Scientist: The target here is a chorismate mutase domain-containing protein from Bacteria. The site poses a charge problem: its helices crowd arginines together, with small greasy patches between them. A binder has to answer all that positive charge and still bury something oily. We start from a 76-residue minibinder of three helices.

Target sequence: MNPKPVKRRRAIPPARRRRRVSQAGKGTGKPGVRVASPAEIQPLRATIDGLDAQIQRLLARRMALSLTVASRKLALGLPLRDLRREAAIIQTAAARVLAPLERRSVQAVMRKILEVTRTQTRKLKRKAGRG
Starting binder: MTREEKIKALKKEYNKQVKEMEEEFEKNNDPKDEDALDKFQDELNAFSEAFGEAGQELLGLEEQKDYYKFVKSIFA

Computed backbone of the complex, before any changes:
């Protein structure tokens, strides 16, 4: 039985095409560990680049909705700031965390998303004060 | 106390402590000071994260679905 060897380092995305676990004795690596080649890393990087583009599109959609909500609040005379709402968003994201993401990683990302959202929505308040 | 009763008690405690934090902020800060509000937001977020972790441990919520239900009950 040959369990899937998972390389844990992420300094450079890993993984050569696996042929077999017979790397022992090649004189360049530890027994049983395949040495990844740059050709095995490049497809993973291309996939990550694609995921980054998807993430950026979702962030843009989220921002557009947030700006719309902020605009509606200003038109209704409602405060833009909802401190408990932000805390709840972060906690909900932590409760939905999916491996291999860690709870704290999701919390950190959501905190930053909310931080930049506050920065952009403040600009709407400045514009409304001029109009 | 049942788990549900404990969660209701924790929700009351959360809301009480957050209200105290808000009152302290309002006592000491201009509500229009965005830098002070951002710092308070960071404080509230950190408190809420710690509260969630402590509640998970206190109630022994080992399954993600139970933790999610707890979080929705407290922070809704």
């Amino acid at each position: 039985m040959n369990p899937k060897p998972v390389k844990r380092r992420r300094a450079i995305p890993p993984a050569r095409r696996r042929r077999r676990v017979s790397q022992a004795g090649k004189g360049t690596g530890k027994p049983g560990v395949r040495v990844a080649s740059p050709a095995e890393i490049q497809p993973l990087r291309a996939t990550i680049d694609g995921l980054d583009a998807q993430i950026q599109r979702l962030l843009a959609r989220r921002m557009a909705l947030s700006l719309t909500v902020a605009s509606r609040k200003l038109a209704l005379g409602l405060p833009l700031r909802d401190l408990r709402r932000e805390a709840a968003i972060i906690q909900t994201a932590a409760a939905r965390v999916l491996a291999p993401l860690e709870r704290r990683s999701v919390q950190a990302v959501m905190r930053k998303i909310l931080e930049v959202t506050r920065t952009q929505t403040r600009k709407l308040k400045r514009k409304a004060g001029r109009g | 106390m049942t788990r549900e009763e404990k969660i209701k008690a924790l929700k009351k405690e959360y809301n009480k402590q957050v209200k105290e934090m808000e009152e302290e902020f309002e006592k000491n800060n201009d509500p229009k000071d965005e830098d002070a509000l951002d710092k308070f937001q960071d404080e509230l977020n950190a408190f809420s994260e710690a509260f969630g972790e402590a509640g998970q441990e206190l109630l022994g919520l080992e399954e993600q679905k139970d933790y999610y239900k707890f979080v929705k009950s407290i922070f809704a």

What should I keep in mind as we go through the changes?

Colleague: That the poses and binding effects alike come out of a structure prediction model; no laboratory test stands behind any of them. In the starting pose, binder helix 2 runs through the middle of the site. Its E34 and D38 pair with target arginines, while L44 sits on target L83, R84 and A87. Helix 3 adds aromatics around target A95.

Scientist: The first step is K19D, on helix 1. The lysine only grazes target R84. What does an acid do there?

Colleague: It is predicted to be tolerated, ranking level with the start, so the running best stays as it is. D19 forms a salt bridge with R84, but L37 loses its backbone hydrogen bond to R81 and L44 its packing on R84. Those losses may offset the new charge pair.

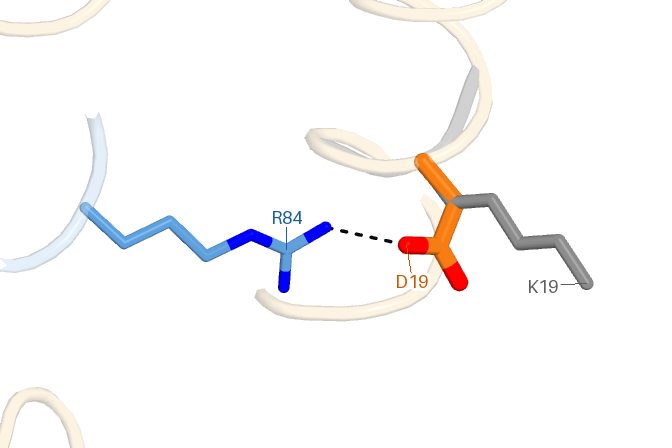
K19D, with the old side chain gray, the new one orange and target residue R84 blue; the old binder is laid onto the new pose. In every panel, a dashed line is a polar contact in that particular model; the text follows the consensus of the predictions, so the two can differ.

Scientist: Next, from the same start, E53I and Y67D together. E53, on helix 2, lightly touches target R103; Y67, on helix 3, packs on A95 and R103.

Colleague: The pair is predicted to be damaging, and neither change is kept. I53 finds no lasting contact and D67 has only a slight touch on A95. E49 also loses its salt bridge with R111. The likely cost is lost aromatic surface at 67, lost charge at 53, or both; this step can't separate them.

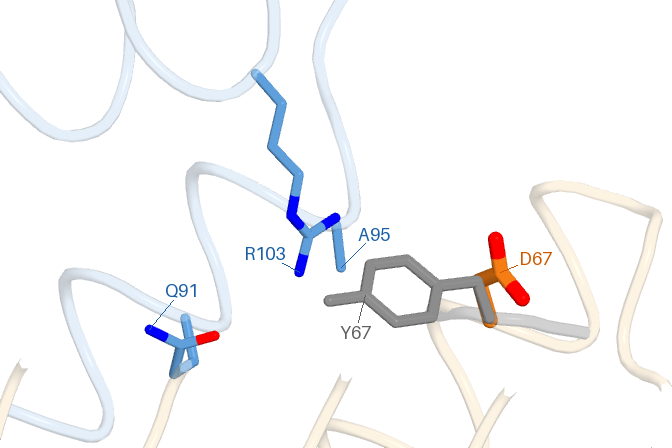
Y67D, shown with target residues Q91, A95 and R103.

Scientist: Then D38S with N45Q, both on helix 2. D38 forms salt bridges with target R81, R118 and R122, and N45 packs on I90.

Colleague: That scores far below the running best, a large predicted loss, and the start stands. The model no longer places the binder with confidence, so there are no new contacts to read. Serine has no charge to offer three arginines, which is a plausible part of the trouble, but N45Q may share the blame.

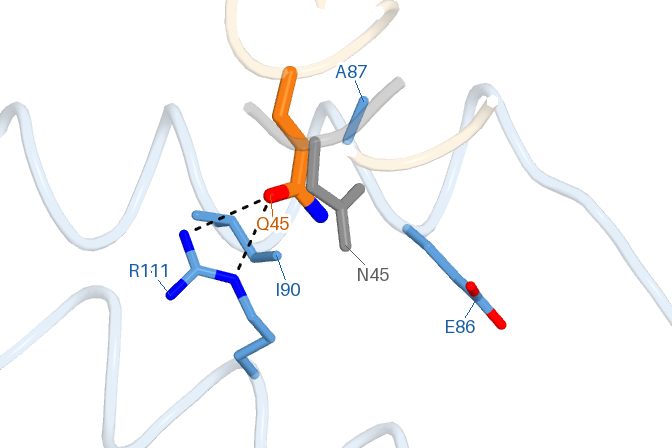
N45Q, shown with target residues E86, A87, I90 and R111.

Scientist: K32E sits in the loop between helices 1 and 2, where the lysine has no steady contact. Is a negative charge useful there anyway?

Colleague: It makes no real difference in the predictions, and the running best is unchanged. E32 has no steady partner either. Presumably an acid helps little here unless it reaches an arginine.

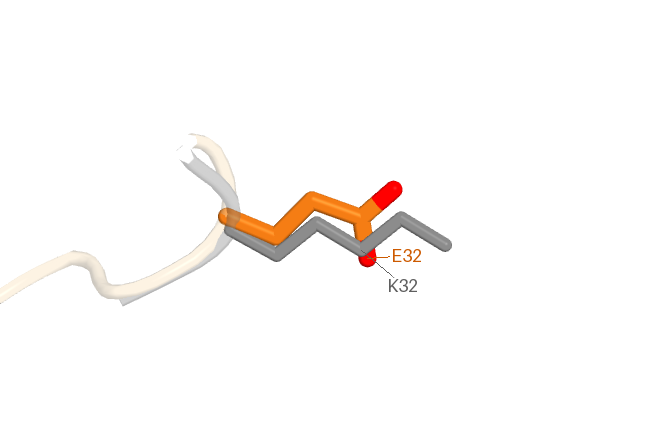
K32E, at a position with no target residue close enough to be drawn.

Scientist: Now Q41K, on helix 2. The glutamine side chain hydrogen-bonds to the backbone of target L83 and packs on L83 and E86.

Colleague: The modelled interaction gets much weaker, and the change is dropped. No confident placement survives. Lysine brings positive charge to a neighborhood full of arginines, so repulsion is a reasonable inference.

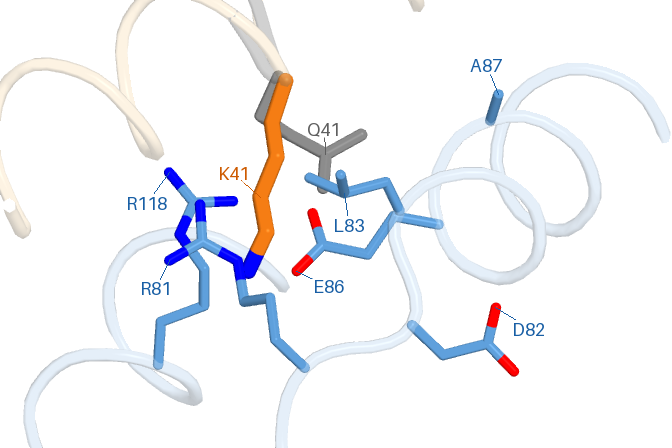
Q41K, with the variant laid onto the earlier design's pose and target residues R81, D82, L83, E86, A87 and R118 drawn.

Scientist: L37V and E49L come together, both on helix 2. L37 gives a backbone hydrogen bond to R81. E49 packs on I90 and Q107 and pairs with R111.

Colleague: Together they rank lower, so the start remains the running best. V37 packs on R81 without the backbone bond, and L49 packs on I90, Q91 and Q107. Leucine cannot replace the salt bridge to R111, which may matter, though the two changes aren't separated.

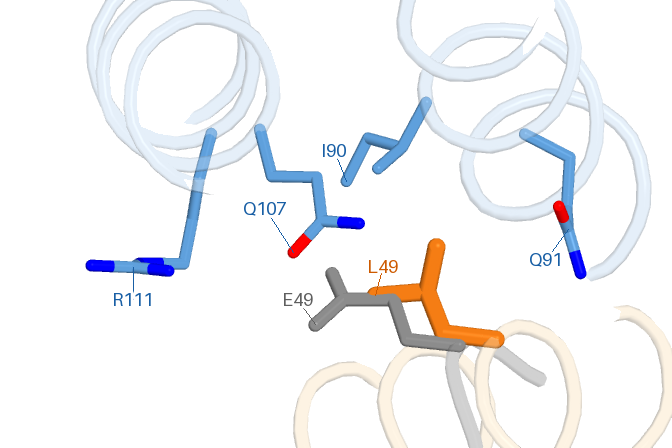
E49L, shown with target residues I90, Q91, Q107 and R111.

Scientist: K19D returns, this time with A46D. K19 grazes R84, and A46, on helix 2, has no steady contact.

Colleague: This pair is predicted to be advantageous. Both K19D and A46D are carried forward as the new running best. D19 pairs with R84 and D46 with R111. K19D alone is about neutral, so the gain seems to need A46D, probably through its added charge pair, though A46D is not tried by itself.

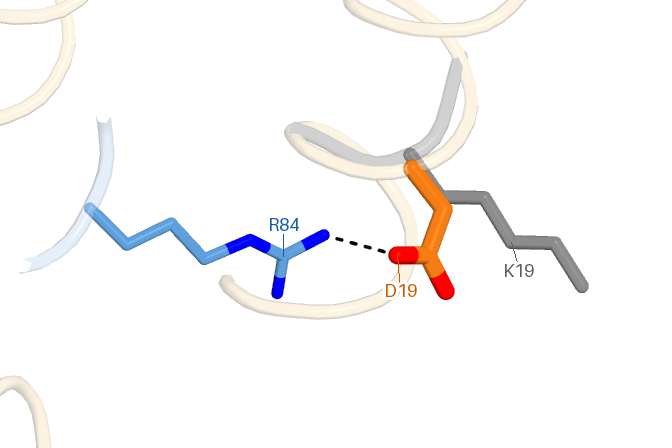
K19D, shown with target residue R84.

Scientist: On that new background, E22D shortens an acid on helix 1 that already pairs with R84. The charge stays the same.

Colleague: Even so, it scores below the running best, and E22 stays. D22 still forms the salt bridge with R84, so the listed contacts don't explain the predicted loss.

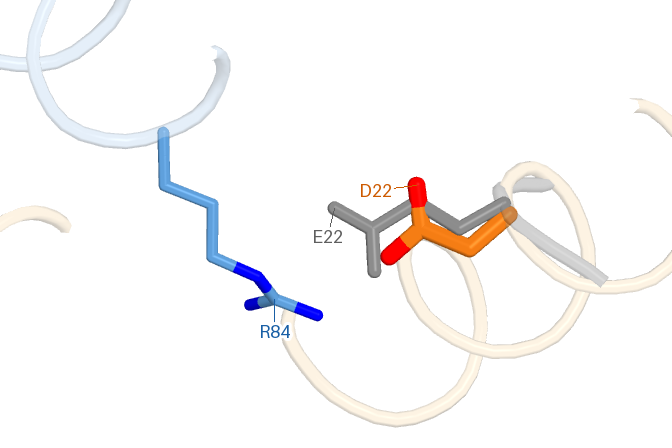
E22D, shown with target residue R84.

Scientist: N45K next. The asparagine packs on I90, and target E86 is nearby. Could a lysine use it?

Colleague: It does, yet the change is predicted to be strongly damaging and is not kept. K45 pairs with E86 and packs on E86, I90 and R111, but its charge also lies close to R118. Repulsion from the arginines probably outweighs the one favorable pair.

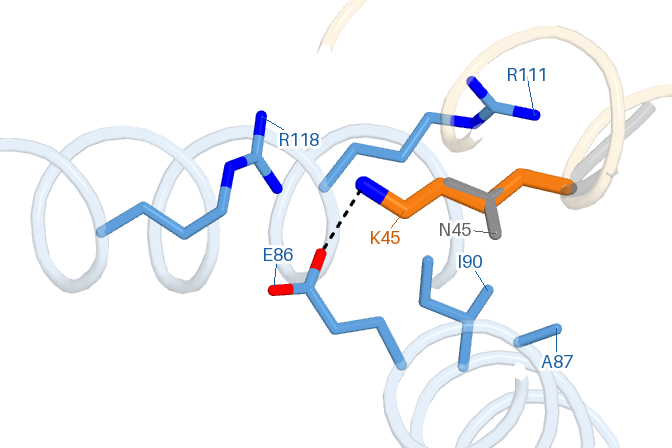
N45K, shown with target residues E86, A87, I90, R111 and R118.

Scientist: D38N and S48Q, again on helix 2. D38 holds R81, R118 and R122; S48 gives a backbone hydrogen bond to Q91.

Colleague: A large predicted loss, so both are left behind. N38 keeps only a hydrogen bond to R81, while Q48 packs on A87 and Q91. The whole pose shifts, and D46 loses R111. Removing the charge at 38 is a likely contributor, but S48Q could be one too.

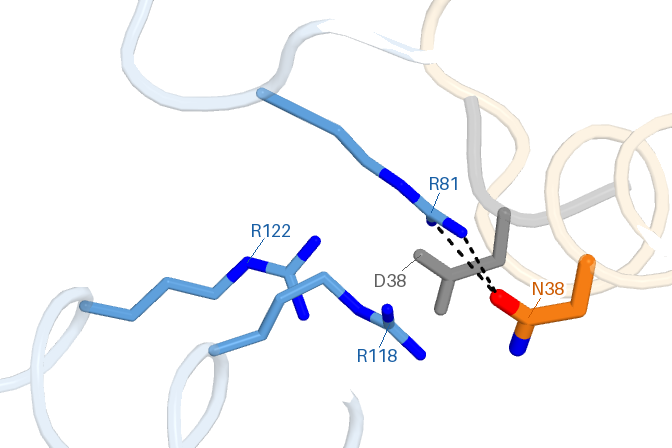
D38N, shown with target residues R81, R118 and R122.

Scientist: Y14W swaps one aromatic for a larger one on helix 1, where the tyrosine just brushes A87.

Colleague: It is tolerated in the predictions, with no advance, so Y14 remains. W14 has no steady contact. Y68 gains packing on T92 and S48 on Q91, while Q64 loses its hydrogen bond to the backbone of A95. Position 14 seems to sit at the edge of the interface.

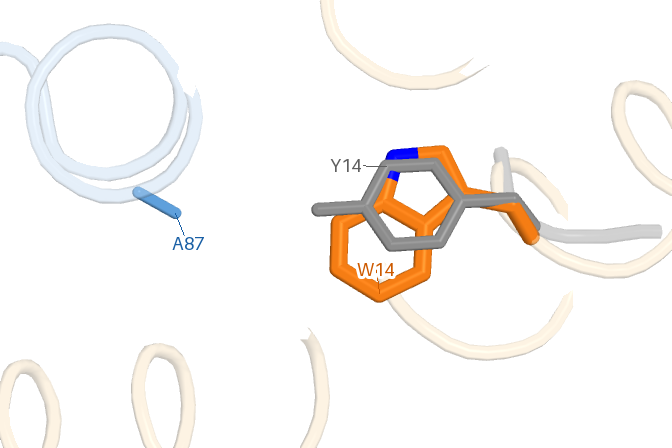
Y14W, shown with target residue A87.

Scientist: E53D is a shorter acid at a position that lightly touches R103.

Colleague: It ranks about even, and E53 stays in the running best. D53 does form a salt bridge with R103, but that brings no clear predicted gain. Either acid appears to serve here.

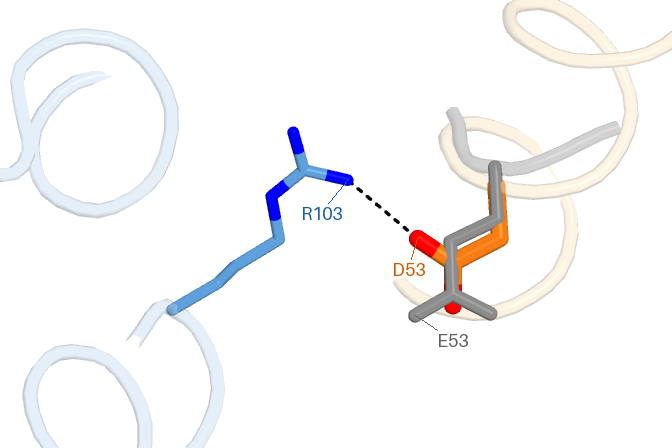
E53D, shown with target residue R103.

Scientist: E49Q removes a charge but keeps the size. E49 packs on Q107 and pairs with R111.

Colleague: The modelled interaction neither strengthens nor weakens noticeably, and E49 is retained. Q49 hydrogen-bonds to Q107 and R111 and still packs on Q107, while E53 picks up a salt bridge with R104. A polar side chain of this size can apparently stand in for the acid.

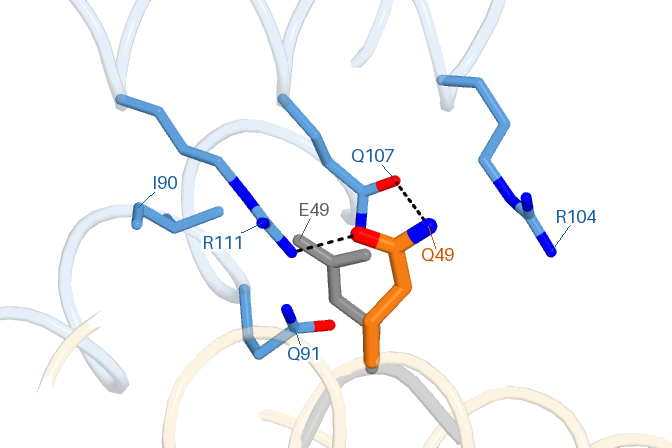
E49Q, shown with target residues I90, Q91, R104, Q107 and R111.

Scientist: Y14L comes with Q41H. Y14 brushes A87; Q41 bonds to the backbone of L83 and packs on L83 and E86.

Colleague: The pair falls far below the running best, so neither is taken up. L14 has no steady contact. H41 packs on L83, E86 and R118 and hydrogen-bonds to E86, but the bond to L83's backbone is gone, and E34 and D38 both lose R81. Suspicion falls on Q41H, though Y14L isn't ruled out.

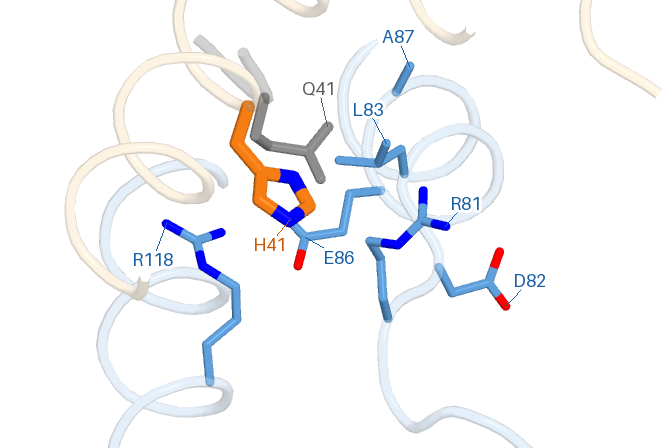
Q41H, shown with target residues R81, D82, L83, E86, A87 and R118.

Scientist: Q56Y and F75M. Q56, near the end of helix 2, hydrogen-bonds to R103; F75, on helix 3, packs on A88 and Q91.

Colleague: Strongly damaging, by prediction, and the running best holds. The pose shifts: Y56 packs on target I12, and M75 keeps Q91 but not A88. Tyrosine gives up the bond to R103 and methionine gives up an aromatic ring; which matters more is unresolved.

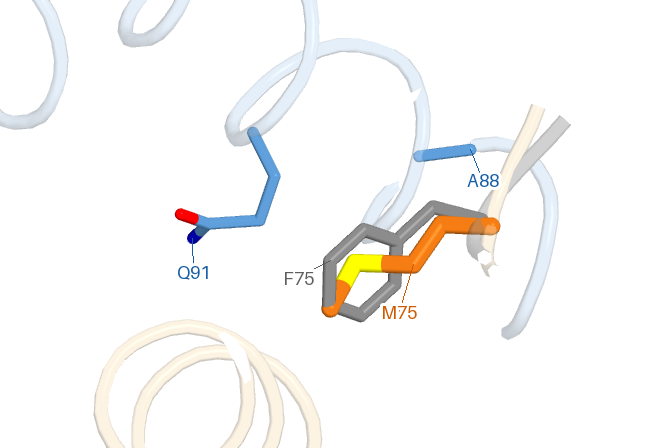
F75M, with the old binder laid onto the new pose and target residues A88 and Q91 drawn.

Scientist: L44P with N45H, neighbors on helix 2. L44 packs on L83, R84 and A87, and N45 on I90.

Colleague: They are predicted to be damaging together, and L44 and N45 stay. P44 touches only L83. H45 hydrogen-bonds to E86 and packs on E86, I90 and R111. Proline fits poorly inside a helix, a likely part of the cost, but the two aren't tested apart.

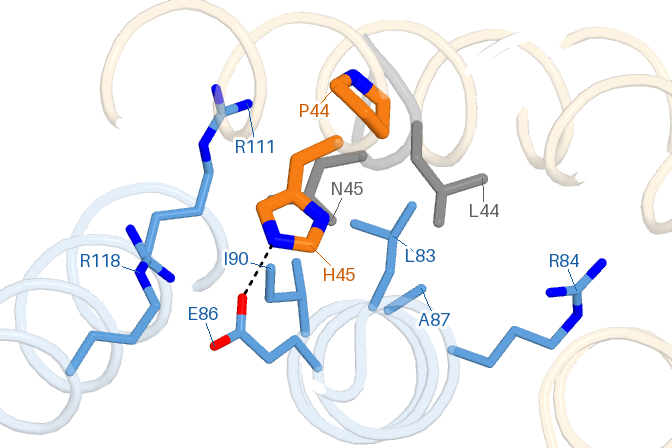
L44P and N45H, shown with target residues L83, R84, E86, A87, I90, R111 and R118.

Scientist: E34L, on helix 2, trades an acid for an oily side chain. E34 pairs with R81 and R122 and packs on R122.

Colleague: It ranks lower, so E34 is kept. L34 still packs on R122, but both salt bridges are gone. Packing alone probably can't make up for that lost charge.

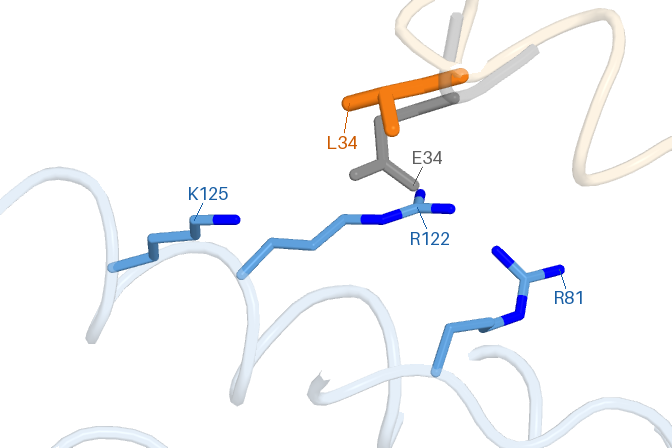
E34L, shown with target residues R81, R122 and K125.

Scientist: And F40L, on helix 2, where the phenylalanine packs on L83?

Colleague: That one scores above the running best, a predicted gain, and joins K19D and A46D. L40 still packs on L83. Elsewhere, E49 adds a salt bridge with R104, N45 a backbone hydrogen bond to R111, and S48 packing on Q91, while L37 loses its backbone bond to R81. The smaller side chain may let helix 2 settle slightly differently, but that is only an inference.

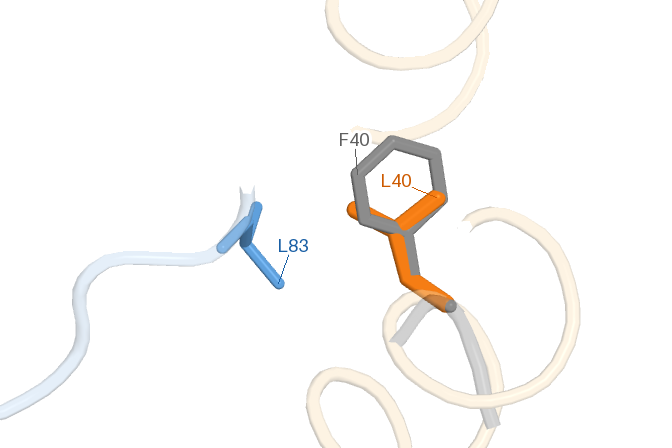
F40L, shown with target residue L83.

Scientist: So where do we end?

Colleague: With K19D, A46D and F40L together, the overall best, predicted to be far better than the start.

Final binder: MTREEKIKALKKEYNKQVDEMEEEFEKNNDPKDEDALDKLQDELNDFSEAFGEAGQELLGLEEQKDYYKFVKSIFA

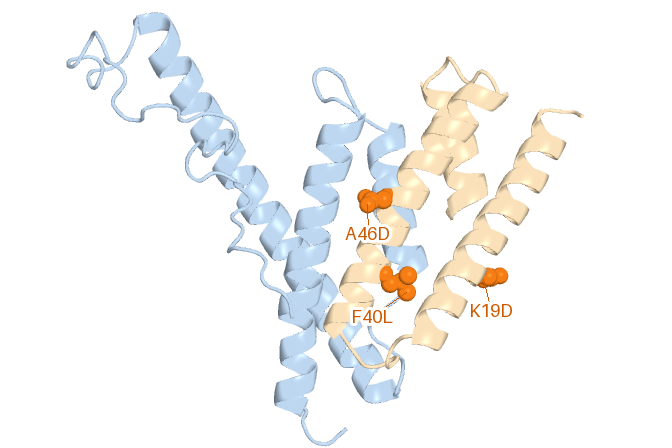
The whole final complex, target pale blue and binder pale orange, with the side chains that differ from the start as orange spheres.

Scientist: What does this target want from a binder, then?

Colleague: The predictions favor acids on helix 2 that reach the arginines. E34 is the clearest case, since losing it alone costs. D38 probably matters too, though it is only ever changed alongside something else, and D46 looks helpful. On helix 1, E22 is favored over aspartate, while D19 adds little alone. Position 49 accepts glutamate or glutamine, and 53 accepts either acid.

Scientist: And between the charges?

Colleague: Keep Q41 and N45, compact polar residues beside the arginines; lysine at either is badly disfavored. Leucine suits 40, against L83, and L44 covers L83 and A87. On helix 3, Y67 and F75 supply aromatic packing that seems worth keeping, though both are tested only in pairs. Avoid new positive charge near the arginines, avoid proline within helix 2, and don't expect an acid to help where it meets no partner, as at 32.